Student: The target is type III pantothenate kinase from a candidate division WOR-3 bacterium: MNSLACDIGNSFVKFGFFRNNNLIIVMPVATQDLKENKSYLFFLDKVKRVIISSVVKEVKNYLIKEFKKNKEIEIYNLSDLELDLDISLYEKNKLGEDRIAACYYVYKFYKKNGIVVDLGSGTTISCVKKDGIFLGGLILPGIFTSYYFLNRIKDIMKEDFVFHKEINYLARSPKEGVREGIKFFVFEGLNYLLKCYKKSLGKDFKIFLTGGLSFLFYRHLKGIDYFEPYLTLKGLNLLLNNI

The starting design is a 69-residue minibinder: MSEEEIELLKEFNKLVKEFLRRYKVTKEKVKEYKKEIVENAPDDASEIELLINVKSYILFQYYIKTKRR

Here is the predicted structure of the unmutated complex.
């Protein structure tokens, strides 16, 4: 059974192609470029079912129209599914579908108490109990949004943003200063917050690291129990299997 | 990995090559990005997982360099 999970974020759309519940292909596309970069067409004749998570309504509607061109594809929206994940503690209708899908996978597949750290355009921390209760979390500046903001102010970038293991605290150019400063703020801030979460919630809460840039951050974060860079996509595919 | 999965990945690899050409990413740069990912990833990350993430890193680098307005 071939399926496609679509994680539509403010900065990136991620397409996850699943074959027999195995994630085989991940294709990221910049959200703003989706109509011009039509690499998602690769999947149109290869899948039977599509499940969509979205925080951008216009992009969701565009993709639904594109996938409907193949009448054999069944299209599901996370928003239309009934979940046994209890999100009633969070402000009604305000929990991002990406966070729901990620926490659903922790709840149903891992069956663990989880602290989910998602390194996307913004950074989120989402806490879920193994009995299926979403506890809440934080929304933090992400590397992409911090860099985008500072680049507008400083107009400093024609070069790669490089994730070296070491942080140079005495950077000697504006470009290096922005790069190293963002790295420091994100890494040290997250490490401190994770200590706080472990103290508050207890040692039986496991830390899950996810997000498209998580491979570059793994060694800078302390106490990661599970490295799951595509947790939202896996959560979406798991939901699809339970329909 | 099944033979069907191998054929699918060969088809997808053509898309990846076109992607690299579109964004002017050299083979040397791909190797550089992969090395940085490997240096920062868990020791038990699979080769498949690492290769999947090189594309995400390429897009990240492209968009931070071109998205200024």

Where do they meet?

Tutor: The binder's first helix lies against the target's Arg19, Ile25 and Phe42. Its second helix and the following loop reach the target's Asp160, Phe215 and Arg219, while its third helix runs past Pro28, Phe144 and Phe161. All structures and outcomes here come from computation, with no measurement to confirm them.

Student: Suppose we change the binder's asparagine 40 to phenylalanine and alanine 41 to lysine. Asn40 hydrogen-bonds to the target's Phe163 backbone, Arg219 and His220, and Ala41 rests against its Phe215.

Tutor: Predicted affinity decreases, so we keep the start as the working design. The variant has no reliable placement on the target. Losing Asn40's polar side chain or crowding the loop could be responsible.

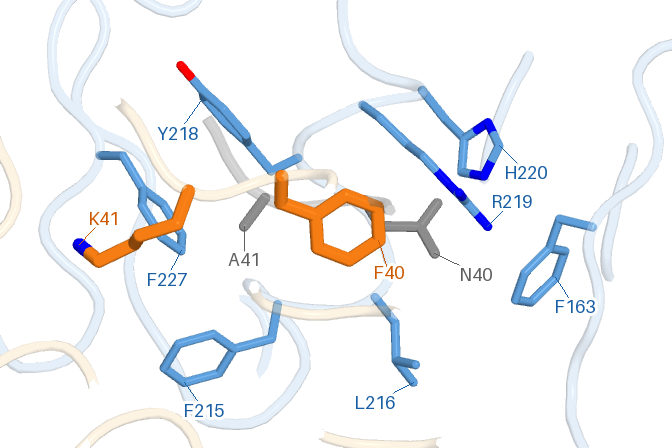
Asparagine 40 to phenylalanine and alanine 41 to lysine near the target's Phe215, Arg219 and His220, with old side chains gray, new ones orange and target residues blue. Throughout, dashed lines are the polar contacts of just the one model drawn; the discussion ignores those that don't recur across predictions.

Student: What about isoleucine 37 to valine, glutamate 49 to glutamine and lysine 55 to leucine? The first two touch the target's Phe215, Ile37 also meets Leu216, and Lys55 lies against Pro28.

Tutor: The combination is computed to be favorable, and all three enter the working design. Val37 only grazes its partners, while Gln49 and Leu55 keep theirs. Removing charges beside nonpolar surfaces may make burial easier, though no single change can take credit.

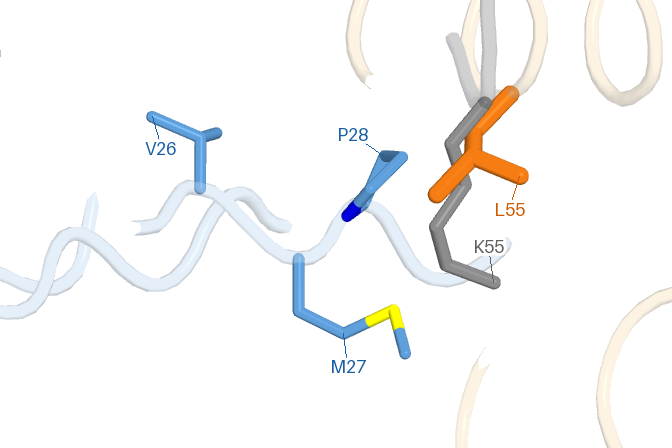
Lysine 55 to leucine beside the target's Val26, Met27 and Pro28.

Student: And alanine 45 to isoleucine, phenylalanine 60 to glutamate and tyrosine 63 to glycine? Ala45 brushes the target's Phe215, Phe60 nestles among Ile143, Phe144, Phe161, Phe163 and Leu213, and Tyr63 meets Phe144.

Tutor: Predicted affinity decreases sharply, and the binding arrangement is too uncertain to read. Removing two rings from a greasy surface is a plausible cause, and glycine can also loosen a helix.

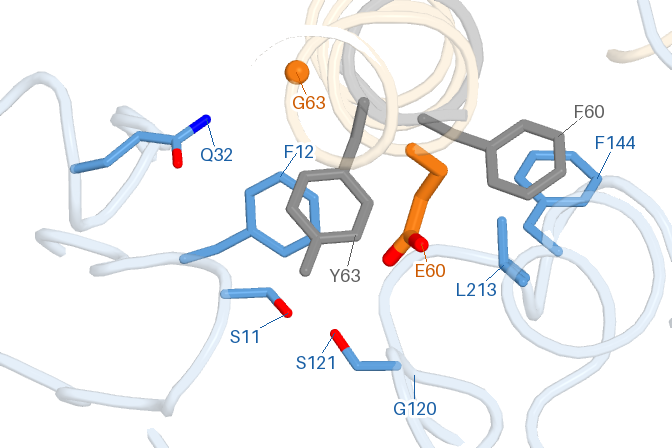
Phenylalanine 60 to glutamate and tyrosine 63 to glycine near the target's Phe12, Phe144 and Leu213.

Student: How about glutamate 4 to glutamine and alanine 41 to valine? Glu4 forms a salt bridge with the target's Arg19, and Ala41 touches Phe215, with a backbone hydrogen bond to Arg219.

Tutor: This pair is computed to be unfavorable. Gln4 hardly reaches Arg19, although the binder's Glu5 takes up a bridge. Val41 adds contact with the target's Phe227, but Asn40 loses its bond to His220, so extra bulk may disturb the loop.

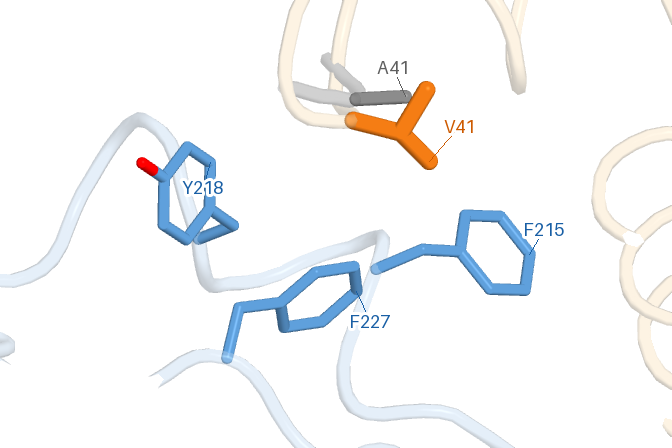
Alanine 41 to valine beside the target's Phe215, Tyr218 and Phe227.

Student: Take arginine 22 to serine, lysine 29 to isoleucine and alanine 41 to tyrosine. Arg22 touches the target's Asn37, Lys29 pairs with Asp160, and Ala41 sits against Phe215.

Tutor: There is a large decrease in predicted affinity, with no trustworthy model of the complex. A ring may not fit at 41, but two charged side chains disappear as well.

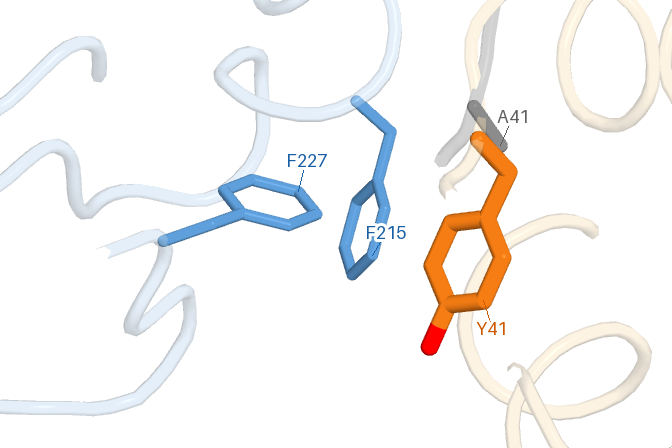
Alanine 41 to tyrosine near the target's Phe215 and Phe227.

Student: What happens with tyrosine 23 to serine and phenylalanine 60 to leucine? Tyr23 hydrogen-bonds to the target's Asp33, and Phe60 occupies the hydrophobic patch around Phe144.

Tutor: They are computed to be strongly unfavorable. Ser23 makes no lasting contact, and Leu60 keeps the target's Phe144, Phe163 and Leu213 but loses Ile143 and Phe161. Both replacements may simply be too short.

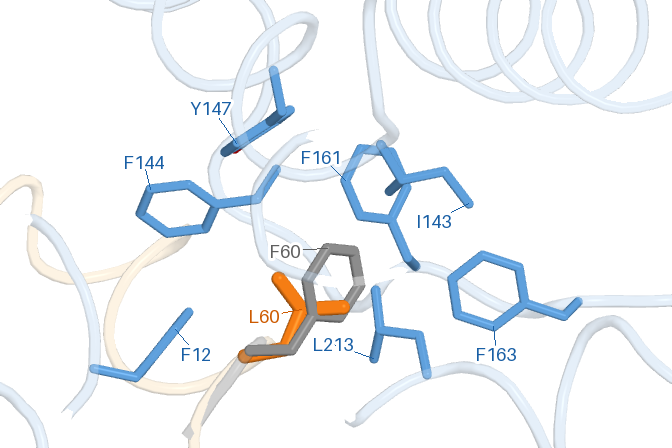
Phenylalanine 60 to leucine among the target's Ile143, Phe144, Phe161 and Leu213.

Student: Consider glutamate 5 to aspartate and alanine 41 to serine. Glu5 now only skims the target's Arg19 and Ile24, while Ala41 contacts Phe215 and Arg219.

Tutor: Predicted affinity increases, and both changes join the working design. Asp5 forms a salt bridge with Arg19 and rests against Ile24. Ser41 keeps the backbone bond to Arg219 and leaves Phe215, which the binder's Asn40 and Tyr57 now touch. The shorter acid may be better placed, and a small residue may suit the loop, but their effects cannot be separated.

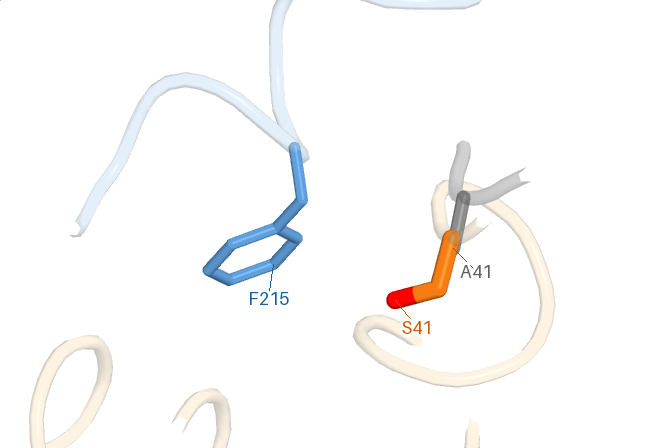
Alanine 41 to serine beside the target's Phe215.

Student: Now serine 56 to threonine, phenylalanine 60 to glutamate and glutamine 61 to methionine? Ser56 lightly contacts the target's Gly212 and its surroundings, Phe60 sits in its patch, and Gln61 hydrogen-bonds to the Phe161 backbone.

Tutor: Predicted affinity decreases greatly. Thr56 meets the target's Gly212, Glu60 loses Ile143 and Phe161, and Met61 touches Phe144 but cannot supply glutamine's hydrogen bond. Weaker anchoring around Phe161 is a likely contributor.

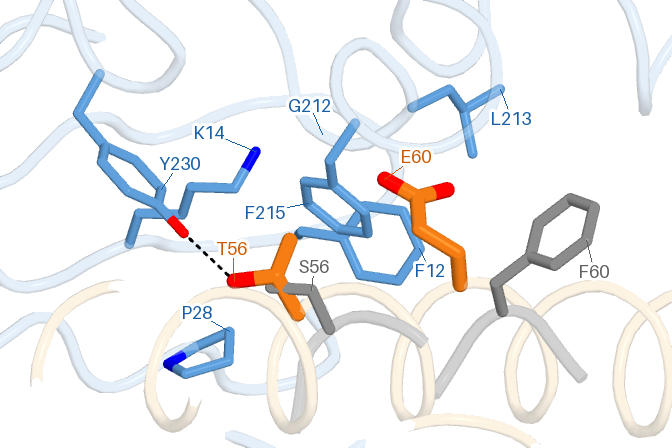
Phenylalanine 60 to glutamate and serine 56 to threonine near the target's Phe12, Gly212 and Leu213.

Student: What if phenylalanine 60 to glutamate and glutamine 61 to methionine come with arginine 69 to tyrosine? The first two contact the target's Phe161, while Arg69 has no regular partner.

Tutor: That is computed to be unfavorable, and the binder shifts position. Glu60 pairs with the target's Lys14, Met61 meets Phe144, and Tyr69 reaches Ser11, Phe12 and Tyr148. These contacts apparently fail to replace those given up, including Tyr23's bond to the target's Asp33.

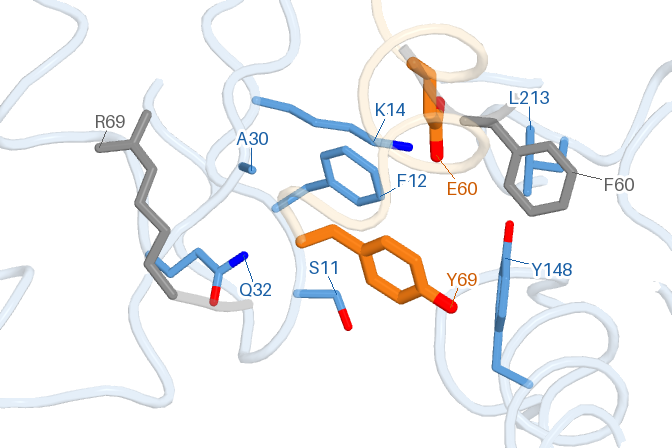
Phenylalanine 60 to glutamate and arginine 69 to tyrosine near the target's Phe12, Lys14 and Tyr148, with the old binder laid onto the new pose.

Student: And leucine 9 to glutamine, isoleucine 64 to valine and arginine 69 to tyrosine? Leu9 touches the target's Ile25, Ile64 spans Phe144, Tyr147 and Phe161, and Arg69 is free.

Tutor: Here predicted affinity decreases. Gln9 loses contact, Val64 retains only Tyr147, and Tyr69 finds the target's Tyr148. Thinner hydrophobic packing at both ends of the interface probably outweighs that addition.

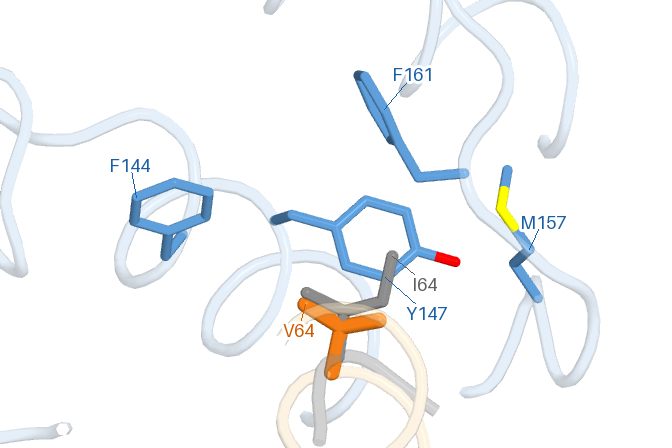
Isoleucine 64 to valine near the target's Phe144, Tyr147 and Phe161.

Student: Suppose we pair phenylalanine 60 to glutamate with isoleucine 64 to valine. Both old side chains lean on the target's Phe144 and Phe161.

Tutor: The result is computed to be highly unfavorable. Glu60 turns to the target's Lys14, Pro28 and Leu213, and Val64 to Phe12 and Tyr148. Neither holds Phe144 or Phe161, which suggests that the third helix loses its seat.

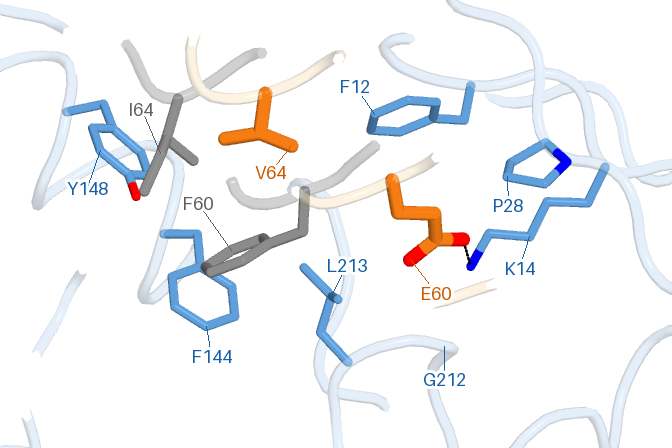
Phenylalanine 60 to glutamate and isoleucine 64 to valine near the target's Lys14, Phe144 and Tyr148, with the old binder laid onto the new pose.

Student: How do glutamate 4 to lysine, phenylalanine 19 to tyrosine and asparagine 53 to serine fare? Their respective target partners are Arg19, Met27 and Phe215.

Tutor: Predicted affinity decreases. Tyr19 adds a hydrogen bond to the target's Pro28 backbone and Ser53 keeps Phe215, but Lys4 loses the salt bridge. A positive charge near arginine may hurt, as may the binder's Val37, Asn40 and Tyr57 leaving Phe215.

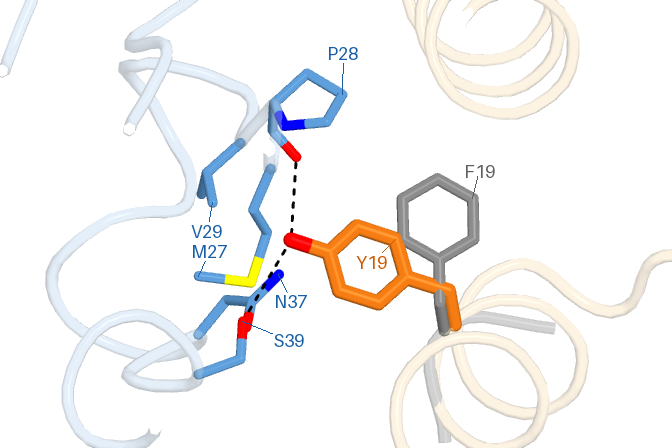
Phenylalanine 19 to tyrosine beside the target's Met27 and Pro28.

Student: What about isoleucine 52 to serine with phenylalanine 60 to glutamate? Ile52 covers the target's Ile25, Val26 and Tyr230, and Phe60 occupies the Phe144 patch.

Tutor: The pair is computed to be unfavorable. Ser52 hydrogen-bonds to the Val26 backbone but loses Ile25, and Glu60 again gives up Ile143 and Phe161. The new polar bonding seems a poor trade for nonpolar coverage.

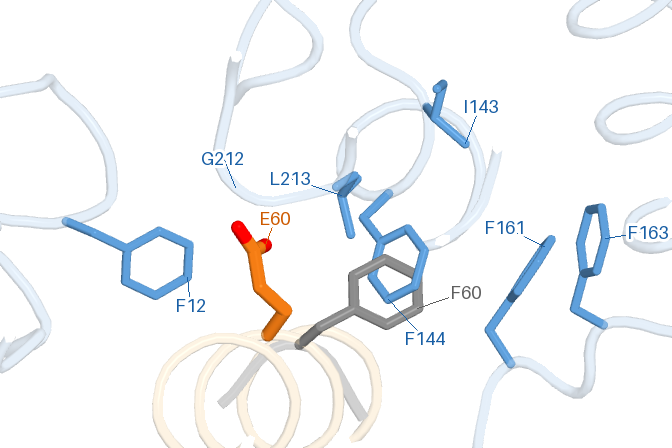
Phenylalanine 60 to glutamate among the target's Phe12, Ile143, Phe144 and Leu213.

Student: Take leucine 8 to methionine and leucine 55 to glutamate. Leu8 contacts the target's Phe17, Ile25, Phe42 and Lys46, and Leu55 rests against Pro28.

Tutor: Predicted affinity decreases with these. Met8 keeps all but Lys46, and Glu55 stays against Pro28. A charge may be costly beside that nonpolar ring, consistent with the earlier gain when lysine left, though methionine could contribute.

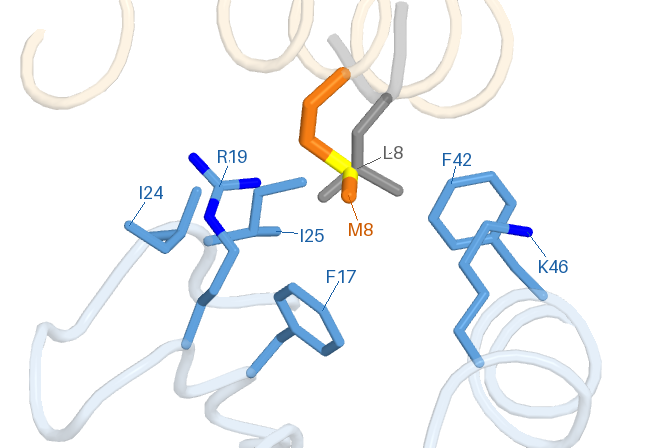
Leucine 8 to methionine among the target's Phe17, Ile25, Phe42 and Lys46.

Student: And serine 2 to glutamate with phenylalanine 19 to valine? Ser2 just brushes the target's Arg19, and the binder's Phe19 touches Met27.

Tutor: Predicted affinity is essentially unchanged, so the working design stays. Glu2 remains marginal, and Val19 leaves Met27 and grazes the target's Asn37. The binder's Arg22 gains a salt bridge to Asp33 while its Glu11 loses one to Lys46, perhaps balancing out.

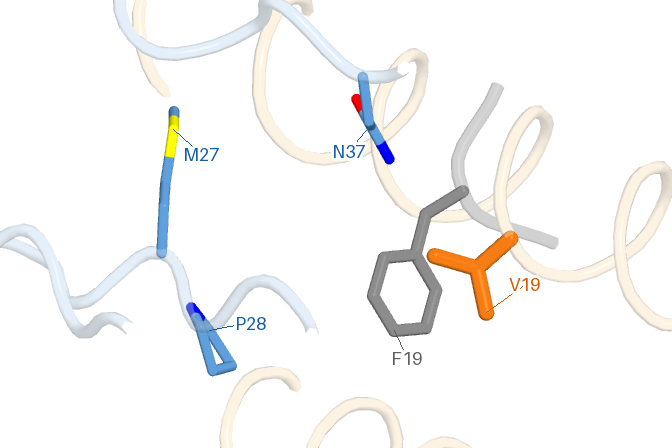
Phenylalanine 19 to valine near the target's Met27, Pro28 and Asn37.

Student: Consider lysine 29 to methionine, tyrosine 63 to leucine and lysine 65 to arginine. Both lysines pair with the target's Asp160, while Tyr63 touches Ala30, Gln32 and Phe144 and hydrogen-bonds to Asp33.

Tutor: The set is computed to be about neutral and is not kept. Met29 loses contact, but Arg65 still bridges to Asp160. Leu63 gives up the hydrogen bond, keeps the packing and adds the target's Ser11 and Phe12. One positive partner may suffice for Asp160.

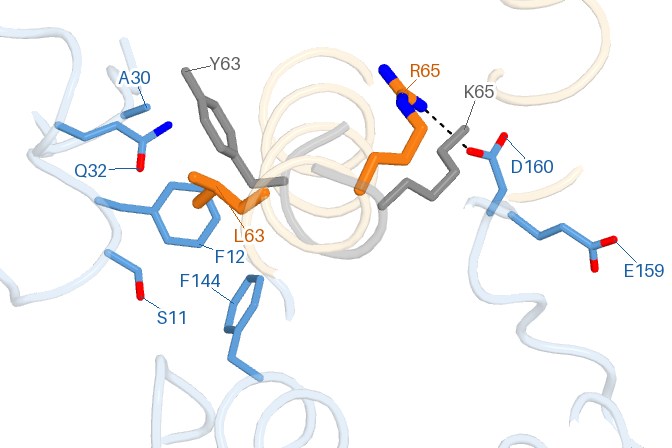
Tyrosine 63 to leucine and lysine 65 to arginine near the target's Phe12, Phe144 and Asp160.

Student: What of asparagine 53 to alanine, phenylalanine 60 to glutamate and tyrosine 63 to phenylalanine? Asn53 touches the target's Phe215, and both rings meet Phe144.

Tutor: Predicted affinity holds about level, and none is adopted. Ala53 keeps Phe215, Glu60 touches the target's Phe12, Phe144 and Leu213, and Phe63 meets only Ser11. The binder's Asn40 regains bonds to Arg219 and His220, but the contacts do not really explain why Glu60 is tolerated here. Its cost evidently depends on the accompanying changes.

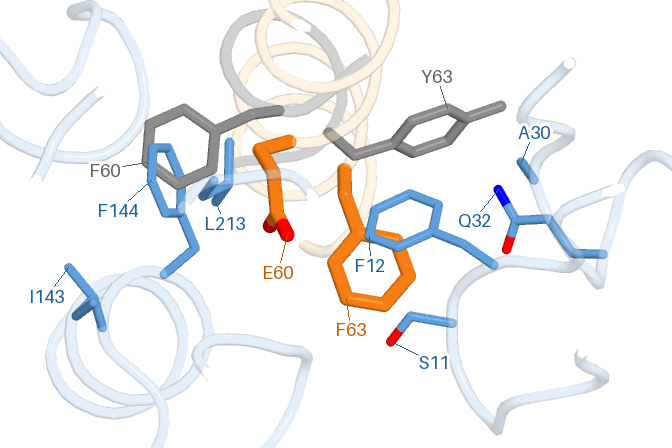
Phenylalanine 60 to glutamate and tyrosine 63 to phenylalanine near the target's Ser11, Phe12 and Phe144.

Student: How about arginine 22 to glycine, isoleucine 52 to serine and tyrosine 63 to glycine? Arg22 meets the target's Asn37, Ile52 covers Ile25, Val26 and Tyr230, and Tyr63 lies by Gln32 and Phe144.

Tutor: These are computed to be unfavorable. Gly22 loses contact, Ser52 again trades Ile25 for a hydrogen bond to Val26, and Gly63 makes only a backbone bond to Gln32. The binder's Ile64 also leaves Tyr147 and Phe161. Lost packing and more flexible helices are plausible causes.

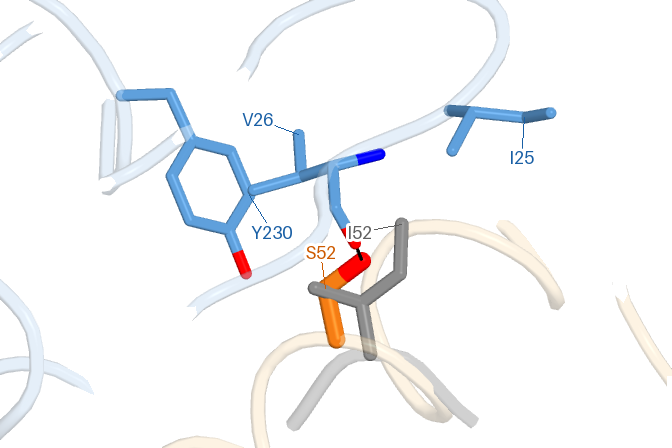
Isoleucine 52 to serine beside the target's Ile25, Val26 and Tyr230.

Student: Which design comes out best overall?

Tutor: The working design carrying Asp5, Val37, Ser41, Gln49 and Leu55: MSEEDIELLKEFNKLVKEFLRRYKVTKEKVKEYKKEVVENSPDDASEIQLLINVLSYILFQYYIKTKRR

Its predicted affinity is far higher than the start's, and its interface is modelled with confidence.

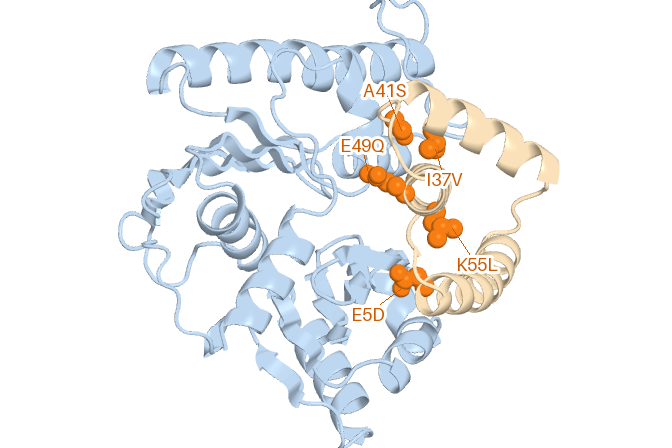
The final complex, with the target pale blue, the binder pale orange and side chains that differ from the start as orange spheres.

Student: So what does this target want from a binder?

Tutor: The predictions favor broad hydrophobic coverage. On the binder's first helix, that means Leu8, Leu9 and Phe12 around the target's Ile25. On the third, it means Ile52 by Val26 and Tyr230, uncharged Leu55 on Pro28, and Phe60 and Ile64 against Phe144 and Phe161.

Around these, they favor acids at binder positions 4 and 5 for the target's Arg19, a positive partner for its Asp160, and hydrogen bonds from Tyr23 to its Asp33 and from Gln61 to its Phe161 backbone. Binder position 41 does best small, while 19 and 63 accept some other nonpolar residues.

They weigh against bulk at 41, glycine at 63, losing the acid at 4, and shrinking or charging the hydrophobic anchors, although one combination tolerates glutamate at 60. Because the changes always come in groups, each of these preferences remains an inference.